User: A phenylalanine on the first helix of my target lies amid a hydrophobic stretch. The protein is 2-succinyl-5-enolpyruvyl-6-hydroxy-3-cyclohexene-1-carboxylic-acid synthase from Flavobacteriaceae, possibly a single domain of it.

Target: MKIVEACFTFAIMLSDILHAQQVLLLFKKRGVQHIVISPGSRNAPLTISFTNDSFFKCYSIVDERCASHFAMGIAQQLKQPVAVVCTSGSALLNYYPAVTEAFYSEIPLIVLSADRPPHKIDIGDGQTIRQQHVYANHILYDTHLEMINSLDDQEAMATNERLINKAINVAITNHGPVHINVPLKNRSTIR

Starting minibinder: MSFVDRLAGLGLSDDDFERLMRGFADFLRALAESPEIARRAARAVRRELRRAGVSIADVVRALRRRSRILKRYFPNDELLDEFLDIIAN

Modelled complex:
């Protein structure tokens, strides 16, 4: 067994779960119950958190295009906002057809994407893209959360609460897609 | 319970936390092999938490709240306490 790699994975998972829990608590407070997940290594802290909390109804769909259209179907059927969770990188682009449909059909679709920490963006790391504003012409609101490294960082926590609540409000009130981009430190599971 | 308190507990039920720890069972059982291995692992976990820029105090507090579950993987309470103390300091 490689104890050093296991220590790294354990430490990073714990730290990212603390960050992800703010997103989950606000989704729970706002009644966003249906979560469609396209699993990936970077979104693991979000995926683990959602699936381990019985409030959420989670659906695992590997193909991002299928996942995003499935999420729209739930939102239309239930007349509720539904979140679709993807990993970082080009996988996010596979949601664009569904985001466009949600925009014109006025469907409250919440795209929740894992992203790299801010200092790791645009350094040529393979299979990464600029995730902020990726849906610019077909999104009602997009936002990028601040990293939360300490529960005592009340300013960052308050900022993220405001950003998440605004995104959910826009999706519900203005009837359309929104994007919440979540920077996480988690990397691919193998180092 | 305040929002901050929920975050400090990782927002998971005891059952959900136990399922998460089962995903790390091989790692946690390796700590039972010797106090030396446990101490080395604690220092490595501390190092990676520092590199990640997170509050070690918050992480340790969350782990201590779940000591009953974590104790299953350690040969005695003293070693678990030492493991967490090394991470915290």
């Amino acid at each position: 067994m490689k104890i050093v790699e296991a220590c790294f994975t354990f430490a990073i998972m714990l730290s990212d779960i603390l960050h992800a829990q703010q997103v989950l608590l606000l989704f729970k407070k706002r009644g966003v119950q249906h979560i469609v997940i396209s699993p990936g290594s970077r979104n693991a802290p979000l995926t683990i958190s959602f699936t381990n909390d019985s409030f959420f109804k989670c659906y695992s769909i590997v193909d991002e295009r299928c996942a995003s259209h499935f999420a729209m179907g739930i939102a239309q059927q239930l007349k509720q906002p539904v979140a679709v969770v993807c990993t970082s990188g080009s996988a996010l682009l596979n949601y664009y057809p569904a985001v466009t449909e949600a925009f014109y059909s006025e469907i409250p679709l919440i795209v929740l994407s894992a992203d790299r920490p801010p200092h790791k963006i645009d350094i040529g790391d393979g299979q990464t893209i600029r995730q902020q504003h990726v849906y610019a012409n077909h999104i009602l609101y997009d936002t990028h959360l601040e990293m939360i490294n300490s529960l005592d960082d009340q300013e960052a926590m308050a900022t993220n609460e405001r950003l998440i609540n605004k995104a959910i409000n826009v999706a519900i009130t203005n009837h359309g897609p929104v994007h919440i981009n979540v920077p996480l430190k988690n990397r691919s599971t193998i180092r | 319970m305040s929002f901050v308190d929920r975050l400090a507990g990782l927002g998971l039920s005891d059952d959900d936390f136990e399922r998460l720890m089962r995903g790390f069972a091989d790692f946690l059982r390796a700590l039972a092999e010797s106090p030396e291995i446990a101490r080395r692992a604690a220092r490595a976990v501390r190092r990676e938490l520092r590199r990640a820029g997170v509050s070690i105090a918050d992480v340790v507090r969350a782990l201590r709240r779940r000591s009953r579950i974590l104790k299953r993987y350690f040969p005695n309470d003293e070693l678990l306490d030492e493991f967490l103390d090394i991470i915290a300091n």

How does the binder meet that residue?

Expert: Binder M21, F24 and F27, on helix 2, gather around it at target F10. All structures and outcomes here are computed, with no affinity measurements behind them.

User: What if the binder takes F to W at position 3, V to M at 4 and L to N at 7?

Expert: Predicted affinity rises, making this mutant the parent sequence. On helix 1, W3 keeps the phenylalanine's contacts with target Q22, L25 and M157 and adds L151, which the longer M4 also packs against. N7 trades the leucine's contacts for target L25. Larger nonpolar groups plausibly cover L151 better, but the pose shifts and no substitution is isolated.

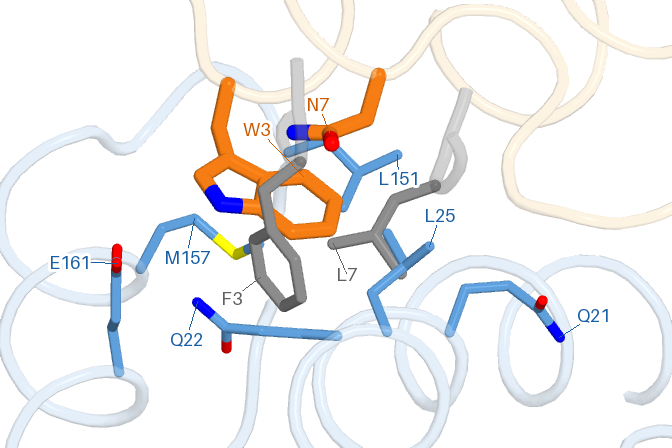
F to W at 3 and L to N at 7 near target Q22, L25, L151 and M157, with old side chains gray, new ones orange and target residues blue. Each close-up shows one of several predicted models, with close polar atoms joined by dashes; the text goes by what most predictions agree on, which may be fewer bonds.

User: And F to Y at position 24, I to W at 37 and D to N at 58?

Expert: Predicted affinity falls sharply, with no reliable placement of the binder. In the parent sequence, F24 rests on target F10, I37 on helix 3 grazes target I3, and D58 on helix 4 hydrogen-bonds to target H19 and the L151 backbone. A hydroxyl or extra bulk may fit the hydrophobic face poorly.

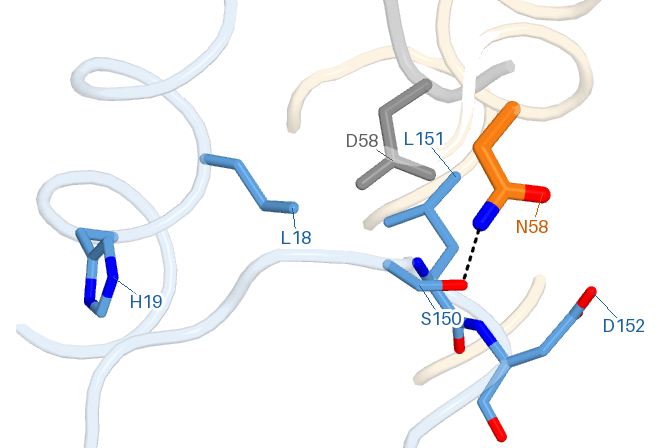
D to N at 58 beside target H19, S150, L151 and D152.

User: How about M to V at position 4, F to I at 24 and D to E at 58?

Expert: The modelled interaction gets weaker and the binder docks differently. The shorter V4 and I24 lose steady contact with the target, while E58 gives up the aspartate's hydrogen bonds and only brushes target I3. Side-chain reach may matter at any of these positions.

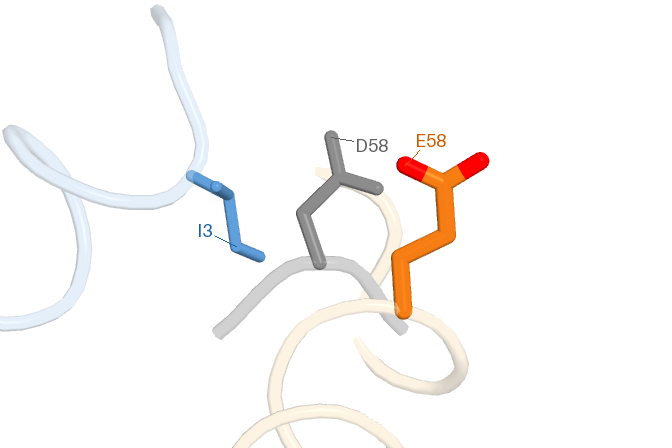
D to E at 58 with target I3.

User: Take L to I at position 12, R to T at 19, L to F at 31 and S to T at 55.

Expert: This is expected to reduce affinity greatly. Binder loop residues L12 and S55 ordinarily touch target I17 and S150, while on helix 2, R19 hydrogen-bonds to target N52 and L31 meets target I3. Threonine is probably too short to replace that bond, though no dependable structure emerges to check.

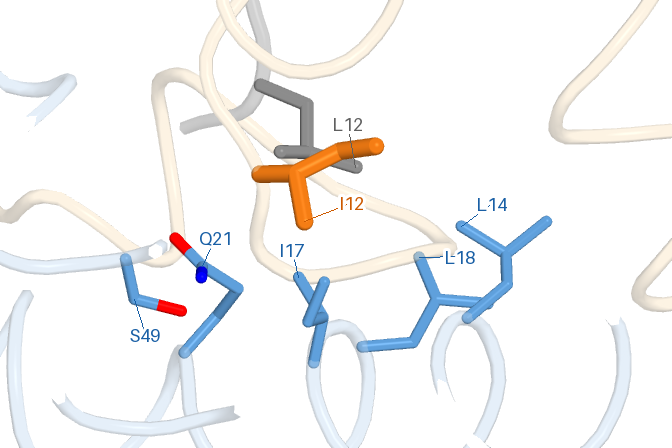
L to I at 12 near target L14, I17 and L18.

User: What of L to F at position 20, F to L at 24 and A to L at 41?

Expert: The modelled interaction gets much weaker, leaving the pose uncertain. In the parent sequence, L20 on helix 2 lies against target I17 and I48, F24 meets target F10, and A41 on helix 3 skims target I3 and V4. All stay hydrophobic, so shape may be the difficulty.

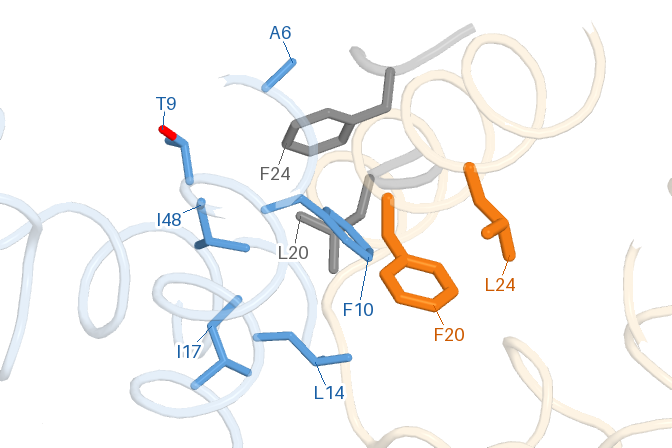
L to F at 20 and F to L at 24 around target F10, I17 and I48.

User: Suppose L to M at position 49 and D to N at 58.

Expert: Predicted affinity drops steeply, and no convincing complex forms. L49 on helix 3 normally covers target F8 and A11. Removing the charge of D58 should ease repulsion from target D152, so the contacts don't readily explain this.

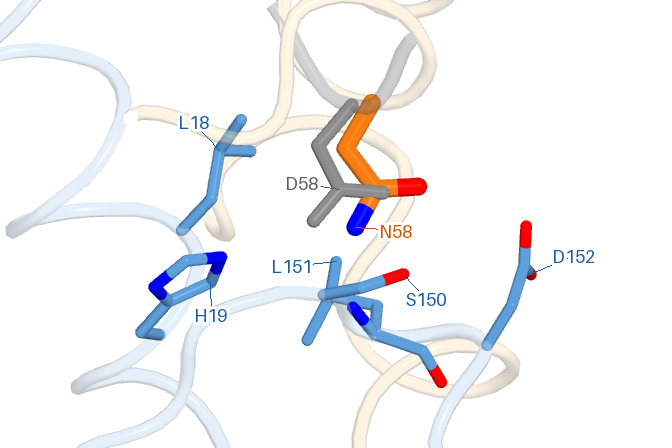
D to N at 58 near target H19, L151 and D152.

User: And W to F at position 3, L to M at 12, F to M at 24 and V to F at 45?

Expert: A large reduction in affinity is expected, with the docking unresolved. The substitutions disturb W3's broad patch around target L25, L12 on target I17, F24 on target F10, and helix 3's V45 on target C7. A ring may be too large for that last spot.

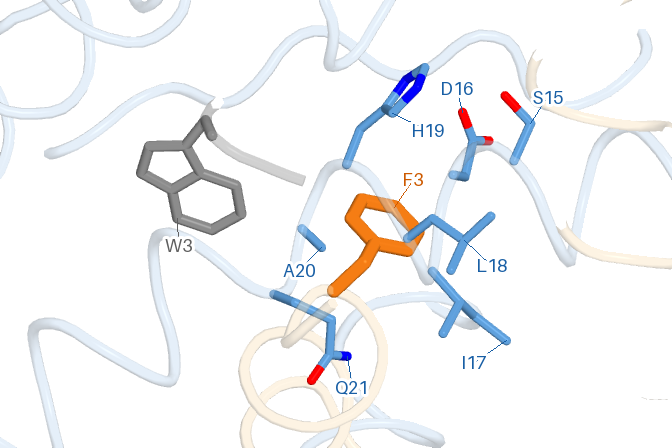
W to F at 3, with target L18, H19 and Q21 drawn.

User: What about M to D at position 4 and L to H at 10?

Expert: Predicted affinity falls a long way, and the binder finds no trustworthy pose. M4 had covered target L151, and L10, in the first loop, target L18 and Q21. Polar replacements likely suit those leucines badly, and aspartate could also repel target D152.

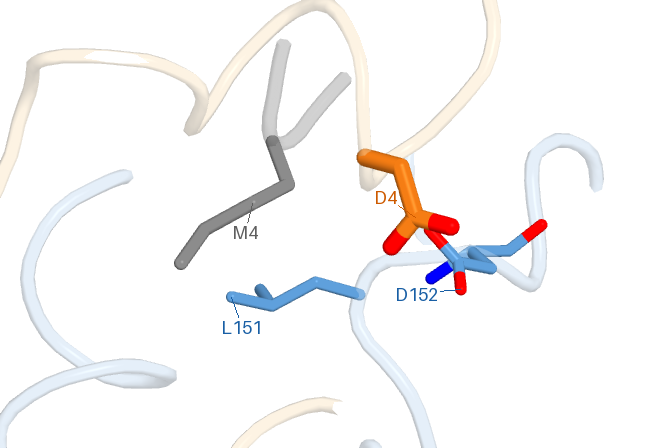
M to D at 4 beside target L151 and D152.

User: Consider W to F at position 3, F to Y at 27, I to A at 37 and A to R at 44.

Expert: The modelled interaction weakens greatly, and its geometry is unclear. In the parent sequence, F27 lies on target I3, A6 and C7, and A44 on helix 3 meets target V4. Adding a hydroxyl and a charge there may be costly, as may shrinking the side chains near target L25 and I3.

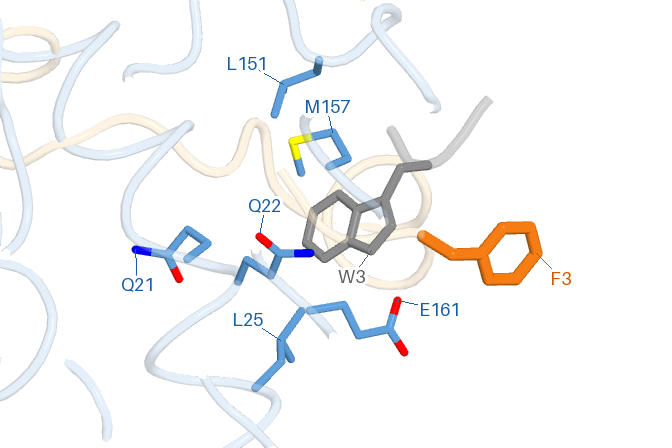
W to F at 3 among target Q22, L25, L151 and M157.

User: And L to P at position 10 with R to K at 61?

Expert: This is expected to enhance affinity, and it becomes the parent sequence. P10 touches target L25 in place of L18 and Q21, and the backbone of binder G11 gains a hydrogen bond to target Q21. On helix 4, K61 loses the arginine's salt bridge to target D152. A reshaped loop may outweigh that loss.

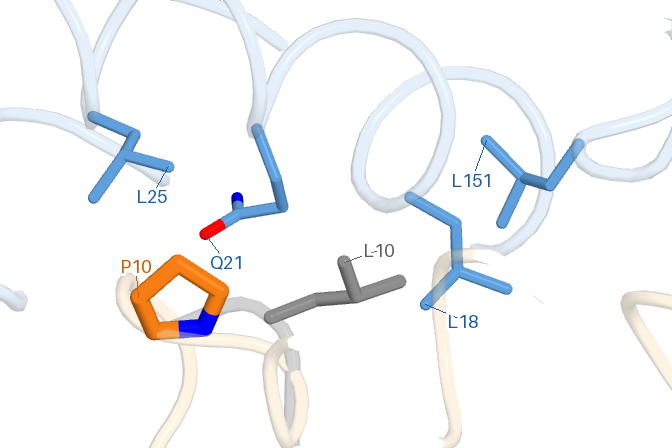
L to P at 10 near target L18, Q21 and L25.

User: What about A to K at position 44, L to F at 49 and A to L at 52?

Expert: Predicted affinity falls heavily, with no credible binding arrangement. The original residues, all on helix 3, sit against target V4, F8 and A11. Each replacement is larger, which suggests crowding.

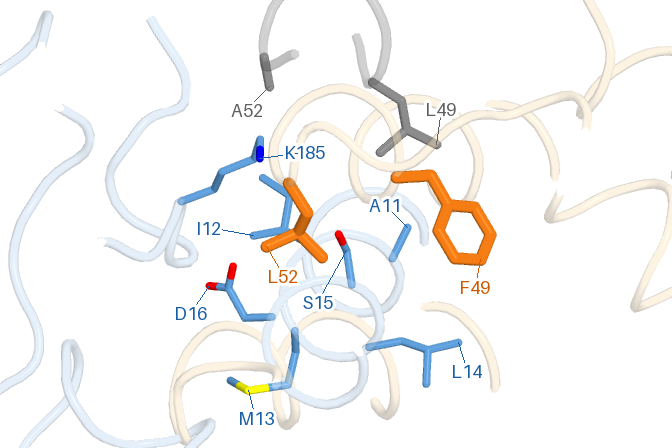
L to F at 49 and A to L at 52 near target A11, I12 and S15.

User: How about N to F at position 7, P to F at 10, L to M at 49 and D to N at 58?

Expert: The modelled interaction gets much stronger, and this mutant is the new parent sequence. The pose shifts. Where N7 hardly reached target L25, F7 spans target Q21, Q22, L25 and L151. Binder F10 leaves target L25 for L14, I17 and L18, and G11 loses its hydrogen bond. M49 keeps only target A11. N58 retains the bond to target L151's backbone, drops H19, and bonds to S150 and D152, with no like-charge repulsion.

The new rings plausibly bury more hydrophobic surface. Since M49 and N58 together lowered predicted affinity earlier, their value seems to depend on context.

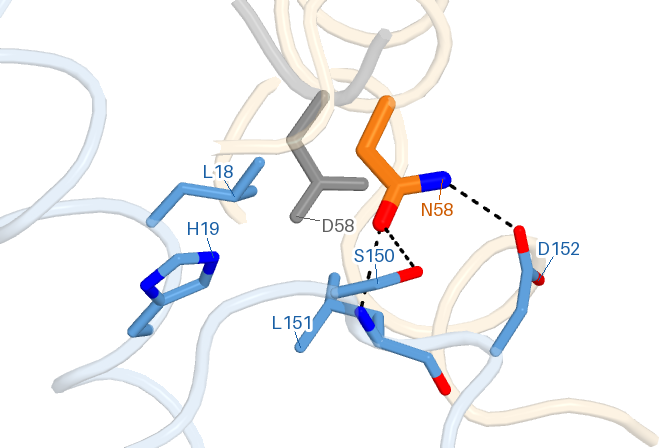
D to N at 58 with target H19, S150, L151 and D152.

User: Then M to W at position 4, M to L at 49 and A to Q at 52?

Expert: Affinity is expected to fall markedly, and the placement becomes unreliable. M4 had packed on target L151 and M49 on target A11, while A52's backbone hydrogen-bonded to target K185. Leucine served at 49 before, so bulk at 4 or 52 is a likelier cause, though unproven.

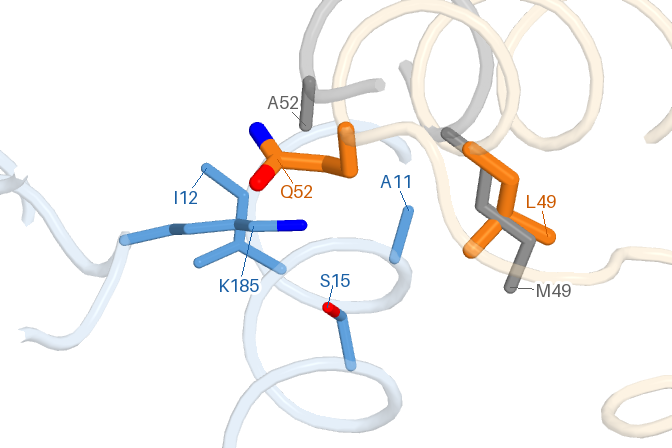
A to Q at 52 and M to L at 49 near target A11 and K185.

User: What about R to K at position 6, V to A at 54 and S to D at 55?

Expert: Predicted affinity falls substantially. On helix 1, K6 still touches target L25 but sits near the like charge of target K29. In the loop, A54 keeps target S15 and loses K185, while D55 swaps a backbone-to-backbone bond with target N149 for a bond to L151's backbone. Binder A52 also loses its K185 bond, though G53 gains one. Repulsion and a looser loop could both contribute.

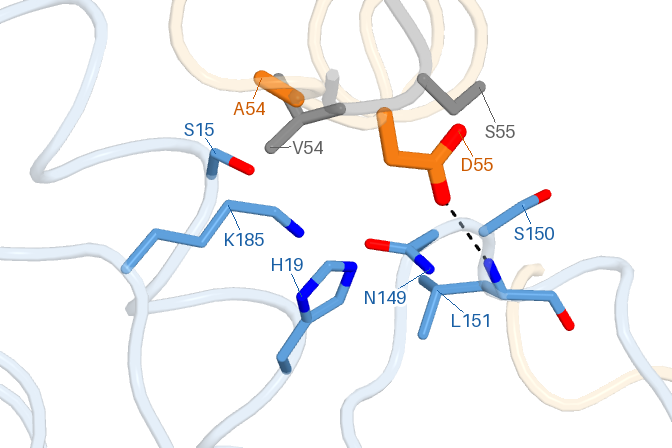
S to D at 55 and V to A at 54 around target S15, N149, L151 and K185.

User: And L to F at position 12, E to Y at 48, A to F at 62 and L to M at 63?

Expert: The modelled interaction gets far weaker, without a settled pose. In the parent sequence, L12 touches target D53, helix 3's E48 meets target F8, and helix 4's A62 and L63 contact target L18 and L14. The added rings may overfill these spaces.

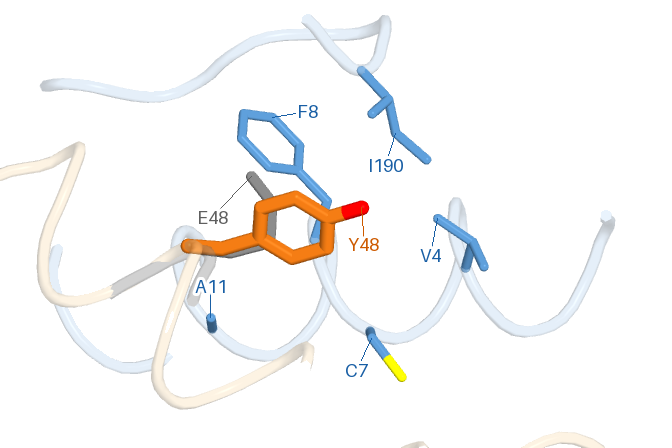
E to Y at 48 beside target C7, F8 and A11.

User: Which design comes out best, and what does this target want?

Expert: The mutant that introduces binder F7 and F10 leads, with predicted affinity far above the start and a confidently modelled interface. It carries W3, M4, F7, F10, M49, N58 and K61.

Best sequence: MSWMDRFAGFGLSDDDFERLMRGFADFLRALAESPEIARRAARAVRREMRRAGVSIANVVKALRRRSRILKRYFPNDELLDEFLDIIAN

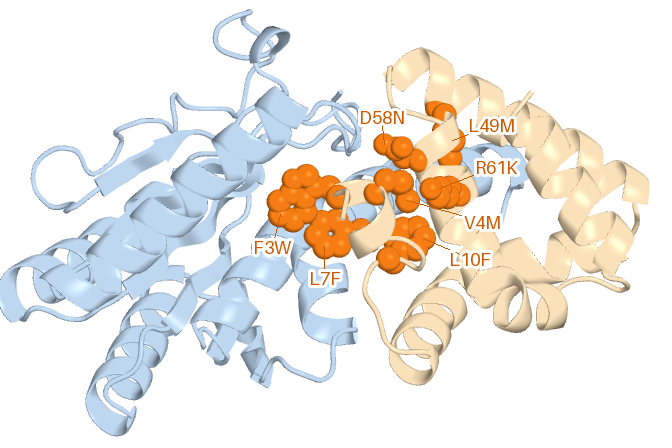
The whole complex, with the target pale blue, the binder pale orange and side chains that differ from the start as orange spheres.

The predictions favor broad hydrophobic coverage: binder W3, M4 and F7 over target Q22, L25 and L151, binder F10 on target L14, I17 and L18, and binder F24 and F27 around target F10. They favor compact residues at binder 44, 45, 52 and 62, with V54 and S55 holding the loop against target K185 and N149. Alongside the added rings, neutral N58 suits the target's S150 to D152 loop.

They disfavor replacing binder F24, putting charge against the hydrophobic face and adding bulk along helix 3. Because substitutions always come in groups, these preferences are inferences from combinations.